Student: A proline sits in a loop at the middle of this site on the bacterial 3-methylmercaptopropionyl-CoA ligase, and the binder is an 85-residue minibinder.

The target sequence is: MGYFDEDGFLYLCDRAKDMIISGGVNIYPAEIEGELAKMPGVADCAVFGIPDEEYGEAVCAVVQPMPGIELSEAEVKAFLRGQVAGYKVPKRVDLAAELPREDSGKIFKRKLREPFWAGMERRI

The starting binder is: PPDGFEILSLEPIDEDEEEVEFRVRVRLNRVSYEILARVVLRVYERLEREYGFYKKHIFGMTKRAEKAGDGYNLTITVRARRPNQ

The two are predicted to dock like this:
């Protein structure tokens, strides 16, 4: 499954369920994660959607800084403003010394995302 | 090292028709944003020169530093998508 960005580059994403829909616009975490990974002081990161009253979903990033490096939400947002369209810049950025991982070493994104969505699946 | 770091190796460790994964091993004097920025720029330069991958082809990068002696050993894993023909 994939999509093209504004410059015509093809991005492959794992699944449609990882897609963020903010204000009716499709946002793919992998594009934002790829840019954050290039930020010098970032060791790793995870991007996912969180509930937002105005847009349905908003972009959230959890960023793990390199040891000994201090990063702020403002610095991460400023870096991303130079790399992605404004609506793709995360509304929320959390800094974490560690990210949860599965036995494979892959980031366990669901553990980060689920607390934001608690109670939403019960609305039918 | 004169720039505060030295790249010890930069090699592909996994690849297929669509992607290449590189492992970069770096010796650092210290961990600072400025030194890491120089490392990243040098990695981009070498990936372009030695393998033909530009920054835009990179879709994943992880960095891990471990203290070792008077400095640090930094491992960067880079995932790059092969350019279109």
């Amino acid at each position: 499954m994939g999509y093209f960005d504004e410059d015509g580059f093809l991005y492959l994403c794992d699944r449609a369920k990882d897609m963020i829909i903010s204000g009716g616009v499709n946002i793919y975490p992998a594009e934002i994660e790829g840019e954050l990974a290039k930020m010098p002081g970032v060791a790793d990161c995870a991007v996912f959607g969180i509930p937002d009253e105005e847009y349905g979903e908003a972009v959230c990033a959890v960023v793990q800084p390199m040891p000994g490096i201090e990063l702020s939400e403002a610095e991460v947002k400023a870096f991303l403003r130079g790399q992605v369209a404004g609506y793709k810049v995360p509304k929320r950025v959390d800094l974490a010394a560690e990210l949860p991982r599965e036995d494979s070493g892959k980031i366990f994104k669901r553990k980060l995302r689920e607390p934001f969505w608690a109670g939403m699946e019960r609305r039918i | 090292p004169p720039d505060g770091f030295e790249i010890l190796s930069l090699e592909p460790i996994d690849e297929d028709e669509e992607e290449v994964e590189f492992r970069v091993r770096v010796r650092l004097n210290r961990v600072s944003y400025e030194i890491l920025a120089r490392v990243v720029l040098r990695v981009y330069e070498r990936l372009e020169r030695e393998y033909g991958f530009y920054k835009k082809h990179i879709f994943g990068m992880t960095k891990r530093a471990e203290k070792a002696g008077d400095g640090y050993n930094l491992t960067i894993t880079v995932r790059a998508r092969r350019p279109n023909q």

How do they fit together?

Tutor: All structures and outcomes here come from prediction, not measurement. That proline is the target's Pro40. The binder's first helix lies against it and the nearby Met66, Ile69 and Leu71, while a binder loop and the third strand meet the target helix bearing Ala37 and Lys38. Each design is compared with the parent sequence, meaning the best so far.

Student: What happens with glutamine in place of the binder's Tyr33?

Tutor: That helix tyrosine rests against the target's Pro40, Gly41 and Leu71. The design ranks far worse. Glutamine reaches Ile69 instead, and its flexible, polar side chain is probably a poor substitute for a broad ring on this nonpolar patch.

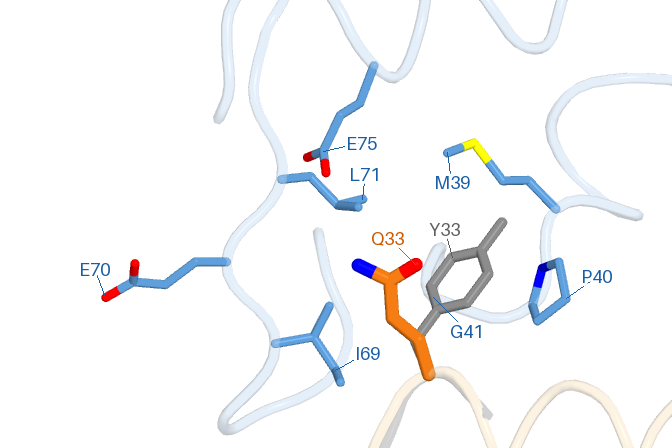
Glutamine in place of Tyr33 near the target's Pro40, Gly41, Ile69 and Leu71, with the old side chain gray, the new one orange and target residues blue. Each close-up shows one of several predicted models, with close polar atoms joined by dashes; the text goes by what most predictions agree on, which may be fewer bonds.

Student: And aspartate in place of the binder's Leu36?

Tutor: Leu36, on the same helix, nestles against the target's Pro40, Met66 and Ile69. The calculation strongly disfavors the replacement. Aspartate hydrogen bonds to the backbone of the target's Gly41, but the leucine's packing is gone, and the binder's Tyr33 leaves Gly41 and Leu71. Putting a charge among greasy side chains likely costs more than the bond returns.

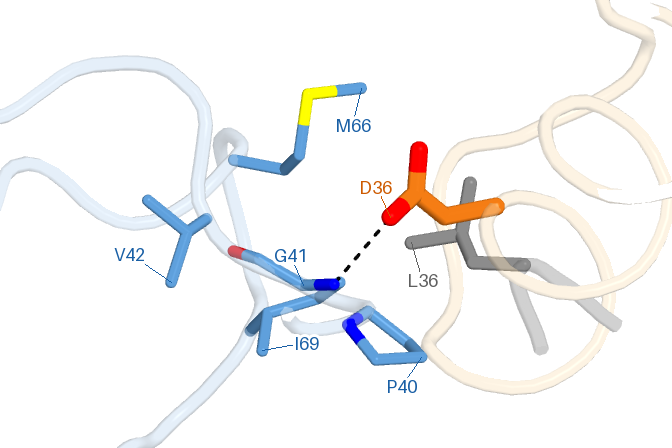
Aspartate in place of Leu36, with the target's Pro40, Gly41, Met66 and Ile69.

Student: How about asparagine in place of Tyr33?

Tutor: This again removes the ring from the target's Pro40, Gly41 and Leu71, and it ranks far worse. Asparagine settles against Ile69, and the binder's Val40 picks up Pro40. Neither length of amide seems able to cover what the tyrosine covers.

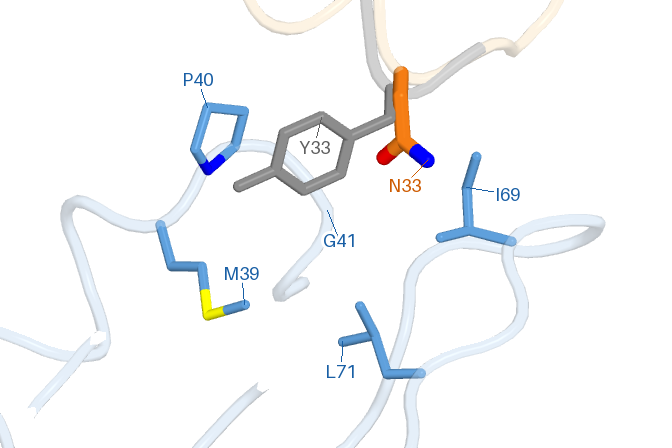
Asparagine in place of Tyr33, with the target's Pro40, Gly41, Ile69 and Leu71.

Student: In the binder's loop, what does aspartate in place of Lys55 do?

Tutor: Lys55 lies along the target's Lys38 and shares a backbone hydrogen bond with it. The design is disfavored. Aspartate only grazes Lys38, losing both the packing and the bond. Opposite charges look attractive on paper, but reach may matter more here.

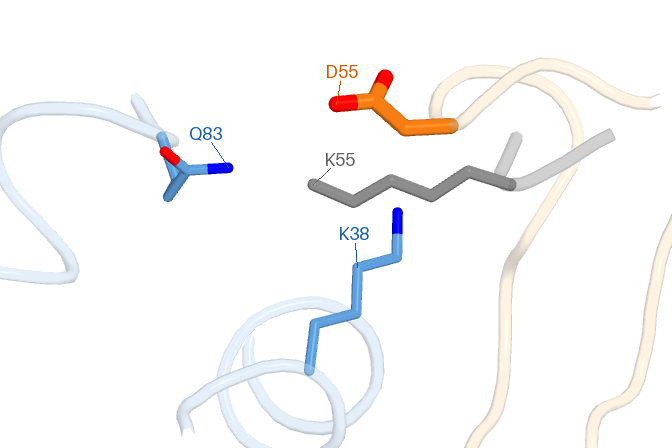
Aspartate in place of Lys55, with the target's Lys38 and Gln83.

Student: What about alanine in place of the binder's Val31?

Tutor: Val31, in a loop before the first helix, leans on the target's Ile69. This one ranks worse. Alanine merely brushes Pro67, Gly68 and Ile69, so a lone methyl group is probably too small. Farther off, the binder's Lys55 loses its backbone bond to the target's Lys38.

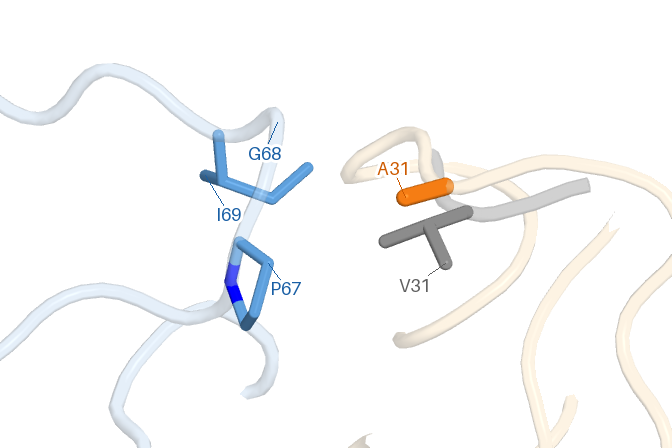
Alanine in place of Val31, with the target's Pro67, Gly68 and Ile69.

Student: And arginine in place of the binder's Thr62?

Tutor: Thr62, on the third strand, makes only glancing contact with the target's Ala43 and Asp44. The calculation favors the replacement, and this design becomes the parent sequence. Arginine forms a salt bridge with Asp44, which appears to outweigh its closeness to the target's positive Arg101. The binder's Tyr33 also gains contact with the target's Met39.

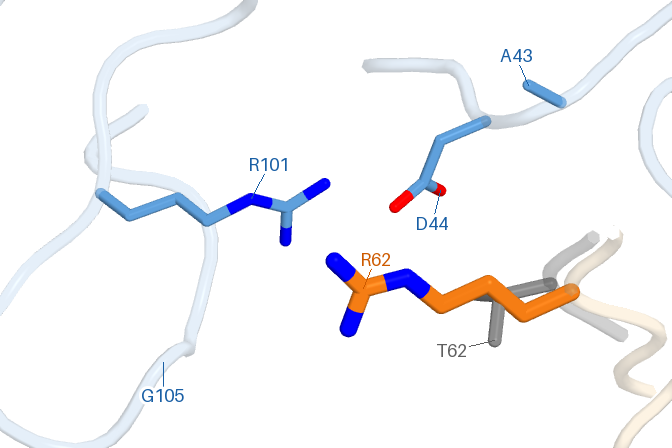
Arginine in place of Thr62, with the target's Ala43, Asp44 and Arg101.

Student: What comes of arginine in place of the binder's Lys56?

Tutor: In the parent sequence, this loop lysine hardly meets the target's Phe9. The ranking is about the same, so lysine stays. Arginine is just as marginal against Phe9, suggesting that neither adds much to the interface.

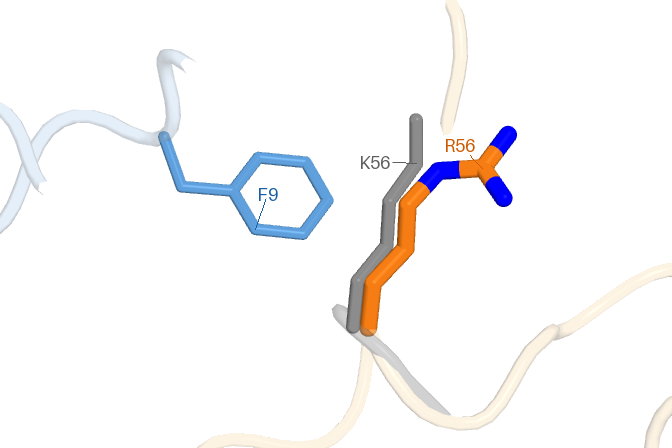
Arginine in place of Lys56, with the target's Phe9.

Student: And methionine in place of the binder's Ile58?

Tutor: Ile58, also in the loop, presses against the target's Lys38 and makes a backbone hydrogen bond to it. The design ranks worse. Methionine keeps the bond but loses the packing. A lysine has a nonpolar stem, and a compact, branched side chain may fit against it better than a long, flexible one.

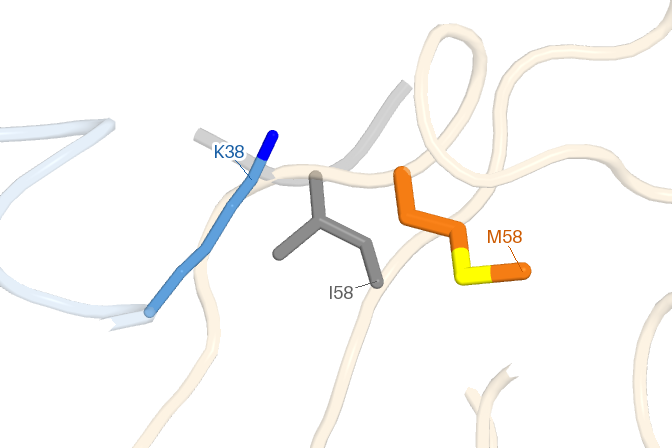
Methionine in place of Ile58, with the target's Lys38.

Student: How does phenylalanine in place of the binder's Tyr44 fare?

Tutor: Tyr44, on the first helix, is only just in contact with the target's Lys38. The replacement is favored and joins Arg62 in the parent sequence. Phenylalanine rests against Lys38, so removing the hydroxyl plausibly lets the ring sit closer to the lysine's stem.

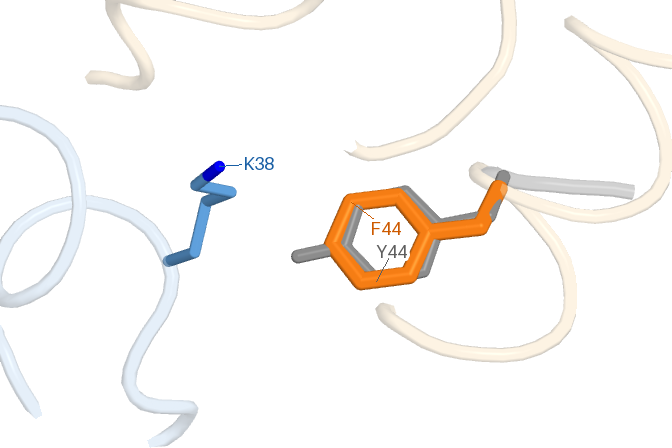
Phenylalanine in place of Tyr44, with the target's Lys38.

Student: What about arginine in place of Lys55?

Tutor: The binder's lysine still has its packing and backbone bond with the target's Lys38. This design ranks better and becomes the parent sequence. Arginine keeps both contacts and adds a salt bridge to the target's Glu35 and a hydrogen bond to Gln83. Those gains seem to outweigh the like charge of Lys38 and some packing lost around the target's Pro40 and Gly41.

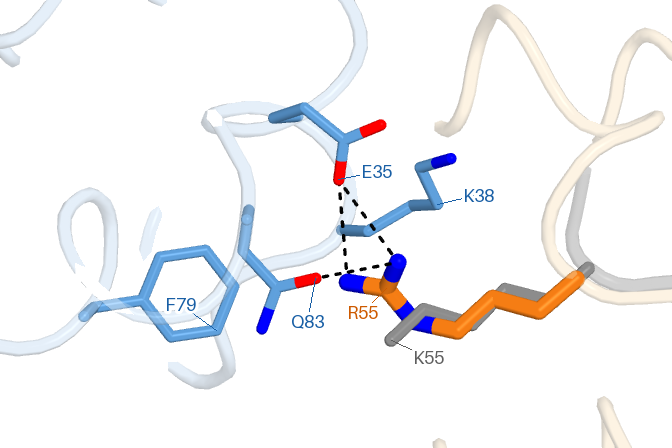
Arginine in place of Lys55, with the target's Glu35, Lys38, Phe79 and Gln83.

Student: And threonine in place of the binder's Ser32?

Tutor: This loop serine just skims the target's Ile69. The calculation is essentially indifferent, and serine stays. Threonine also skims Ile69, its extra methyl apparently finding little to lean on.

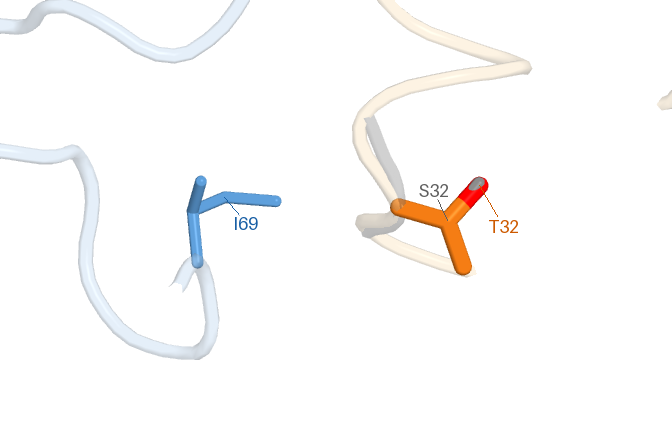
Threonine in place of Ser32 near the target's Ile69, with the old binder overlaid on the new pose.

Student: What about valine in place of Ser32?

Tutor: Valine removes the hydroxyl from that same light contact with the target's Ile69. The design ranks about level, so the parent sequence stands. Valine scarcely reaches Ile69, although the binder's Tyr33 now does. The position seems to tolerate small side chains, polar or not.

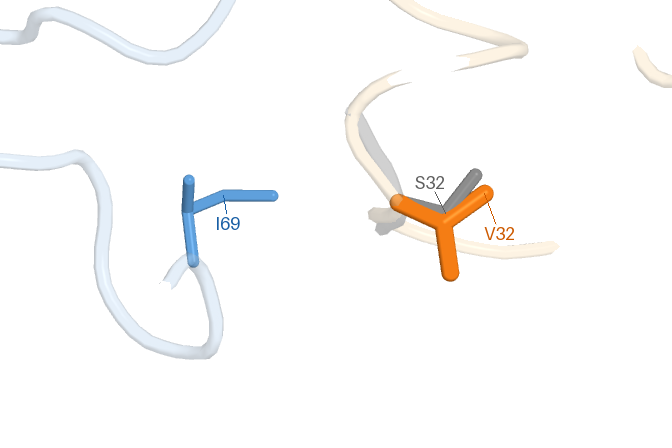
Valine in place of Ser32, with the target's Ile69.

Student: How does glutamine in place of Tyr33 fare in the present parent sequence?

Tutor: The binder's tyrosine now covers the target's Met39, Pro40 and Leu71. The replacement is again strongly disfavored. Glutamine touches Ile69 and hydrogen bonds to the backbone of the target's Glu70, while other binder residues pick up Pro40. Apparently none of that makes up for the ring.

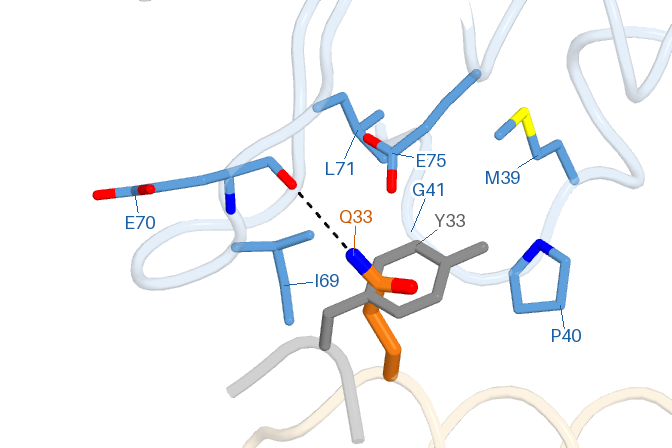
Glutamine in place of Tyr33, with the target's Met39, Pro40, Ile69, Glu70 and Leu71.

Student: And arginine in place of the binder's Lys63?

Tutor: From the third strand, Lys63 hydrogen bonds to the backbone of the target's Ala37, Met39 and Val42, and lies against Met66. The design ranks far worse. Arginine makes the same contacts, so they do not explain the drop. One possibility is that this cluster of backbone oxygens suits lysine's compact tip better than arginine's wide, flat one.

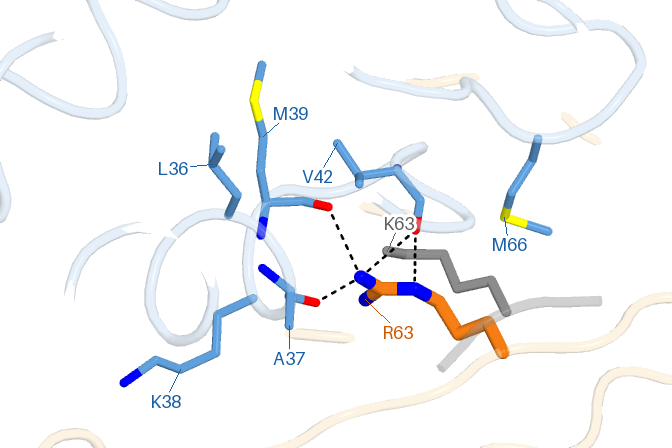
Arginine in place of Lys63, with the target's Ala37, Met39, Val42 and Met66.

Student: What does valine in place of Ile58 do?

Tutor: The binder's isoleucine supplies packing and a backbone bond to the target's Lys38. The ranking hardly moves, and isoleucine is kept. Valine preserves both contacts, which suggests that the branch near the backbone matters more than the extra carbon.

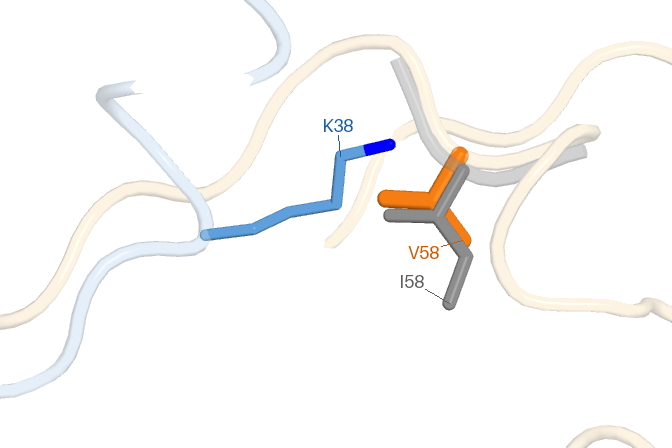
Valine in place of Ile58, with the target's Lys38.

Student: And glutamine in place of Ile58?

Tutor: Here a polar side chain takes over that seat against the target's Lys38. The calculation strongly disfavors it. The backbone bond survives but the packing does not, as with methionine. Glutamine's polarity may explain why it falls further.

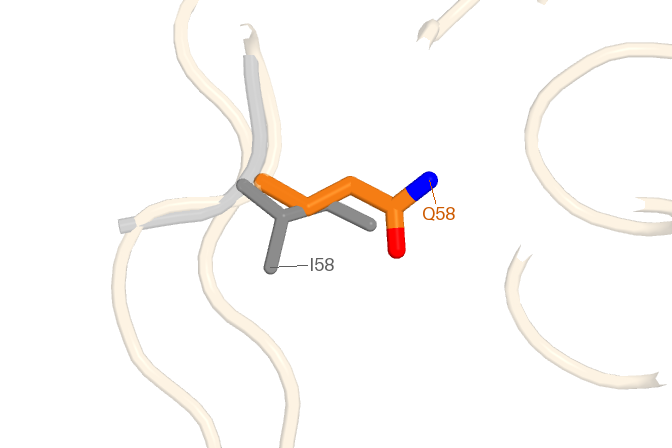
Glutamine in place of Ile58, with the old binder overlaid on the new pose and no target residue near enough to draw.

Student: What about glutamine in place of the binder's Arg55?

Tutor: Arg55 engages the target's Glu35, Lys38 and Gln83. This design ranks worse. Glutamine retains only the backbone bond to Lys38, and packing regained around the target's Pro40 and Gly41 does not rescue it. Together with the aspartate result, this points to a preference for a long, positive side chain.

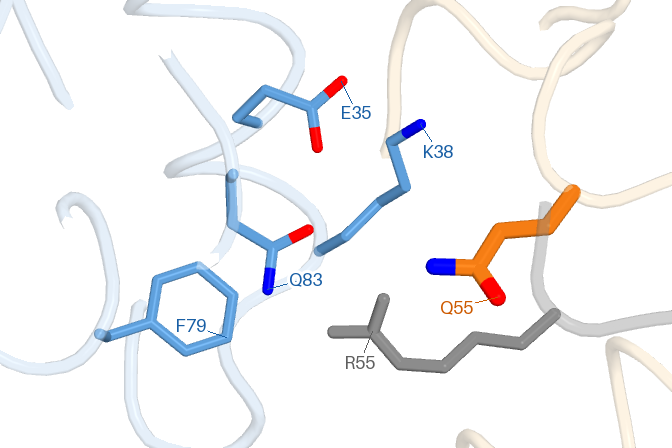
Glutamine in place of Arg55, with the target's Glu35, Lys38, Phe79 and Gln83.

Student: How about phenylalanine in place of Lys63?

Tutor: The binder's lysine ties into the backbone of the target's Ala37, Met39 and Val42, beside Met66. The design ranks far worse. The prediction finds no reliable placement for the binder, so new contacts cannot be described. A phenyl ring cannot donate the lysine's hydrogen bonds, and its bulk may also be a problem.

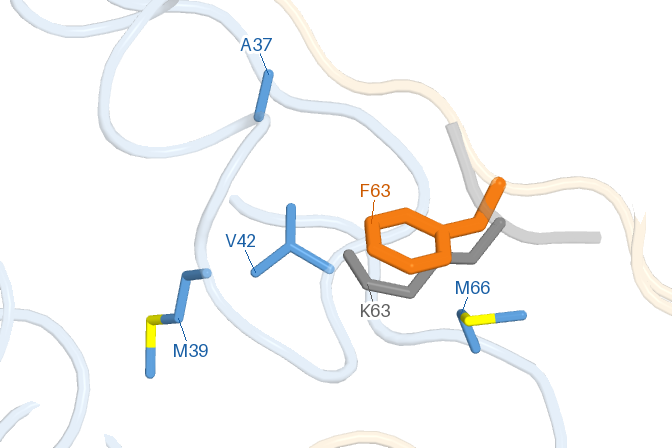
Phenylalanine in place of Lys63, with the target's Ala37, Met39, Val42 and Met66.

Student: And tryptophan in place of Tyr33?

Tutor: The binder's tyrosine spans the target's Met39, Pro40 and Leu71. Tryptophan is disfavored, though less severely than the amides. It keeps Met39 and Pro40 and adds Gly41 and Ile69, but loses Leu71. An aromatic ring seems to help, yet every replacement tried here gives up Leu71, so tyrosine's particular shape may matter too.

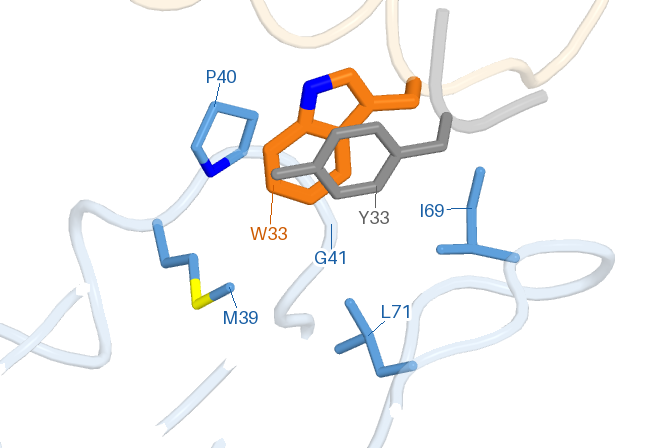
Tryptophan in place of Tyr33, with the target's Met39, Pro40, Gly41, Ile69 and Leu71.

Student: Which design comes out best overall?

Tutor: The one carrying arginine in place of Thr62, phenylalanine in place of Tyr44 and arginine in place of Lys55. It ranks far better than the start, and its interface is predicted with confidence, although real binding remains unknown.

Its sequence is: PPDGFEILSLEPIDEDEEEVEFRVRVRLNRVSYEILARVVLRVFERLEREYGFYRKHIFGMRKRAEKAGDGYNLTITVRARRPNQ

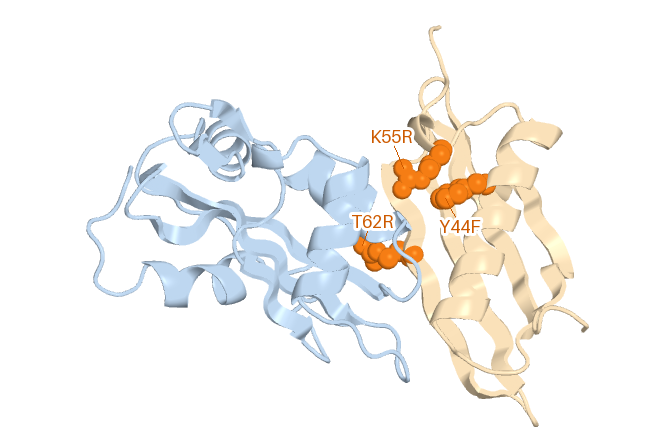
The whole final complex, with the target pale blue, the binder pale orange and the side chains that differ from the start as orange spheres.

Student: So what does this target want from a binder?

Tutor: Over the nonpolar patch formed by the target's Met39, Pro40, Met66, Ile69 and Leu71, the predictions favor tyrosine at binder position 33, leucine at 36 and valine at 31. They favor lysine at 63, bonding to the target's backbone, where even arginine fares badly.

Around the target's Lys38, they favor nonpolar packing from phenylalanine at binder position 44 and isoleucine or valine at 58. Arginines at 55 and 62 are favored too, reaching the target's Glu35 and Asp44 despite positive neighbors. Binder positions 32 and 56 are indifferent to the replacements tried.

The calculation argues against amides or tryptophan at binder position 33, an acid at 36, shrinking 31, long unbranched side chains at 58, shorter ones without positive charge at 55, and disturbing the lysine at 63.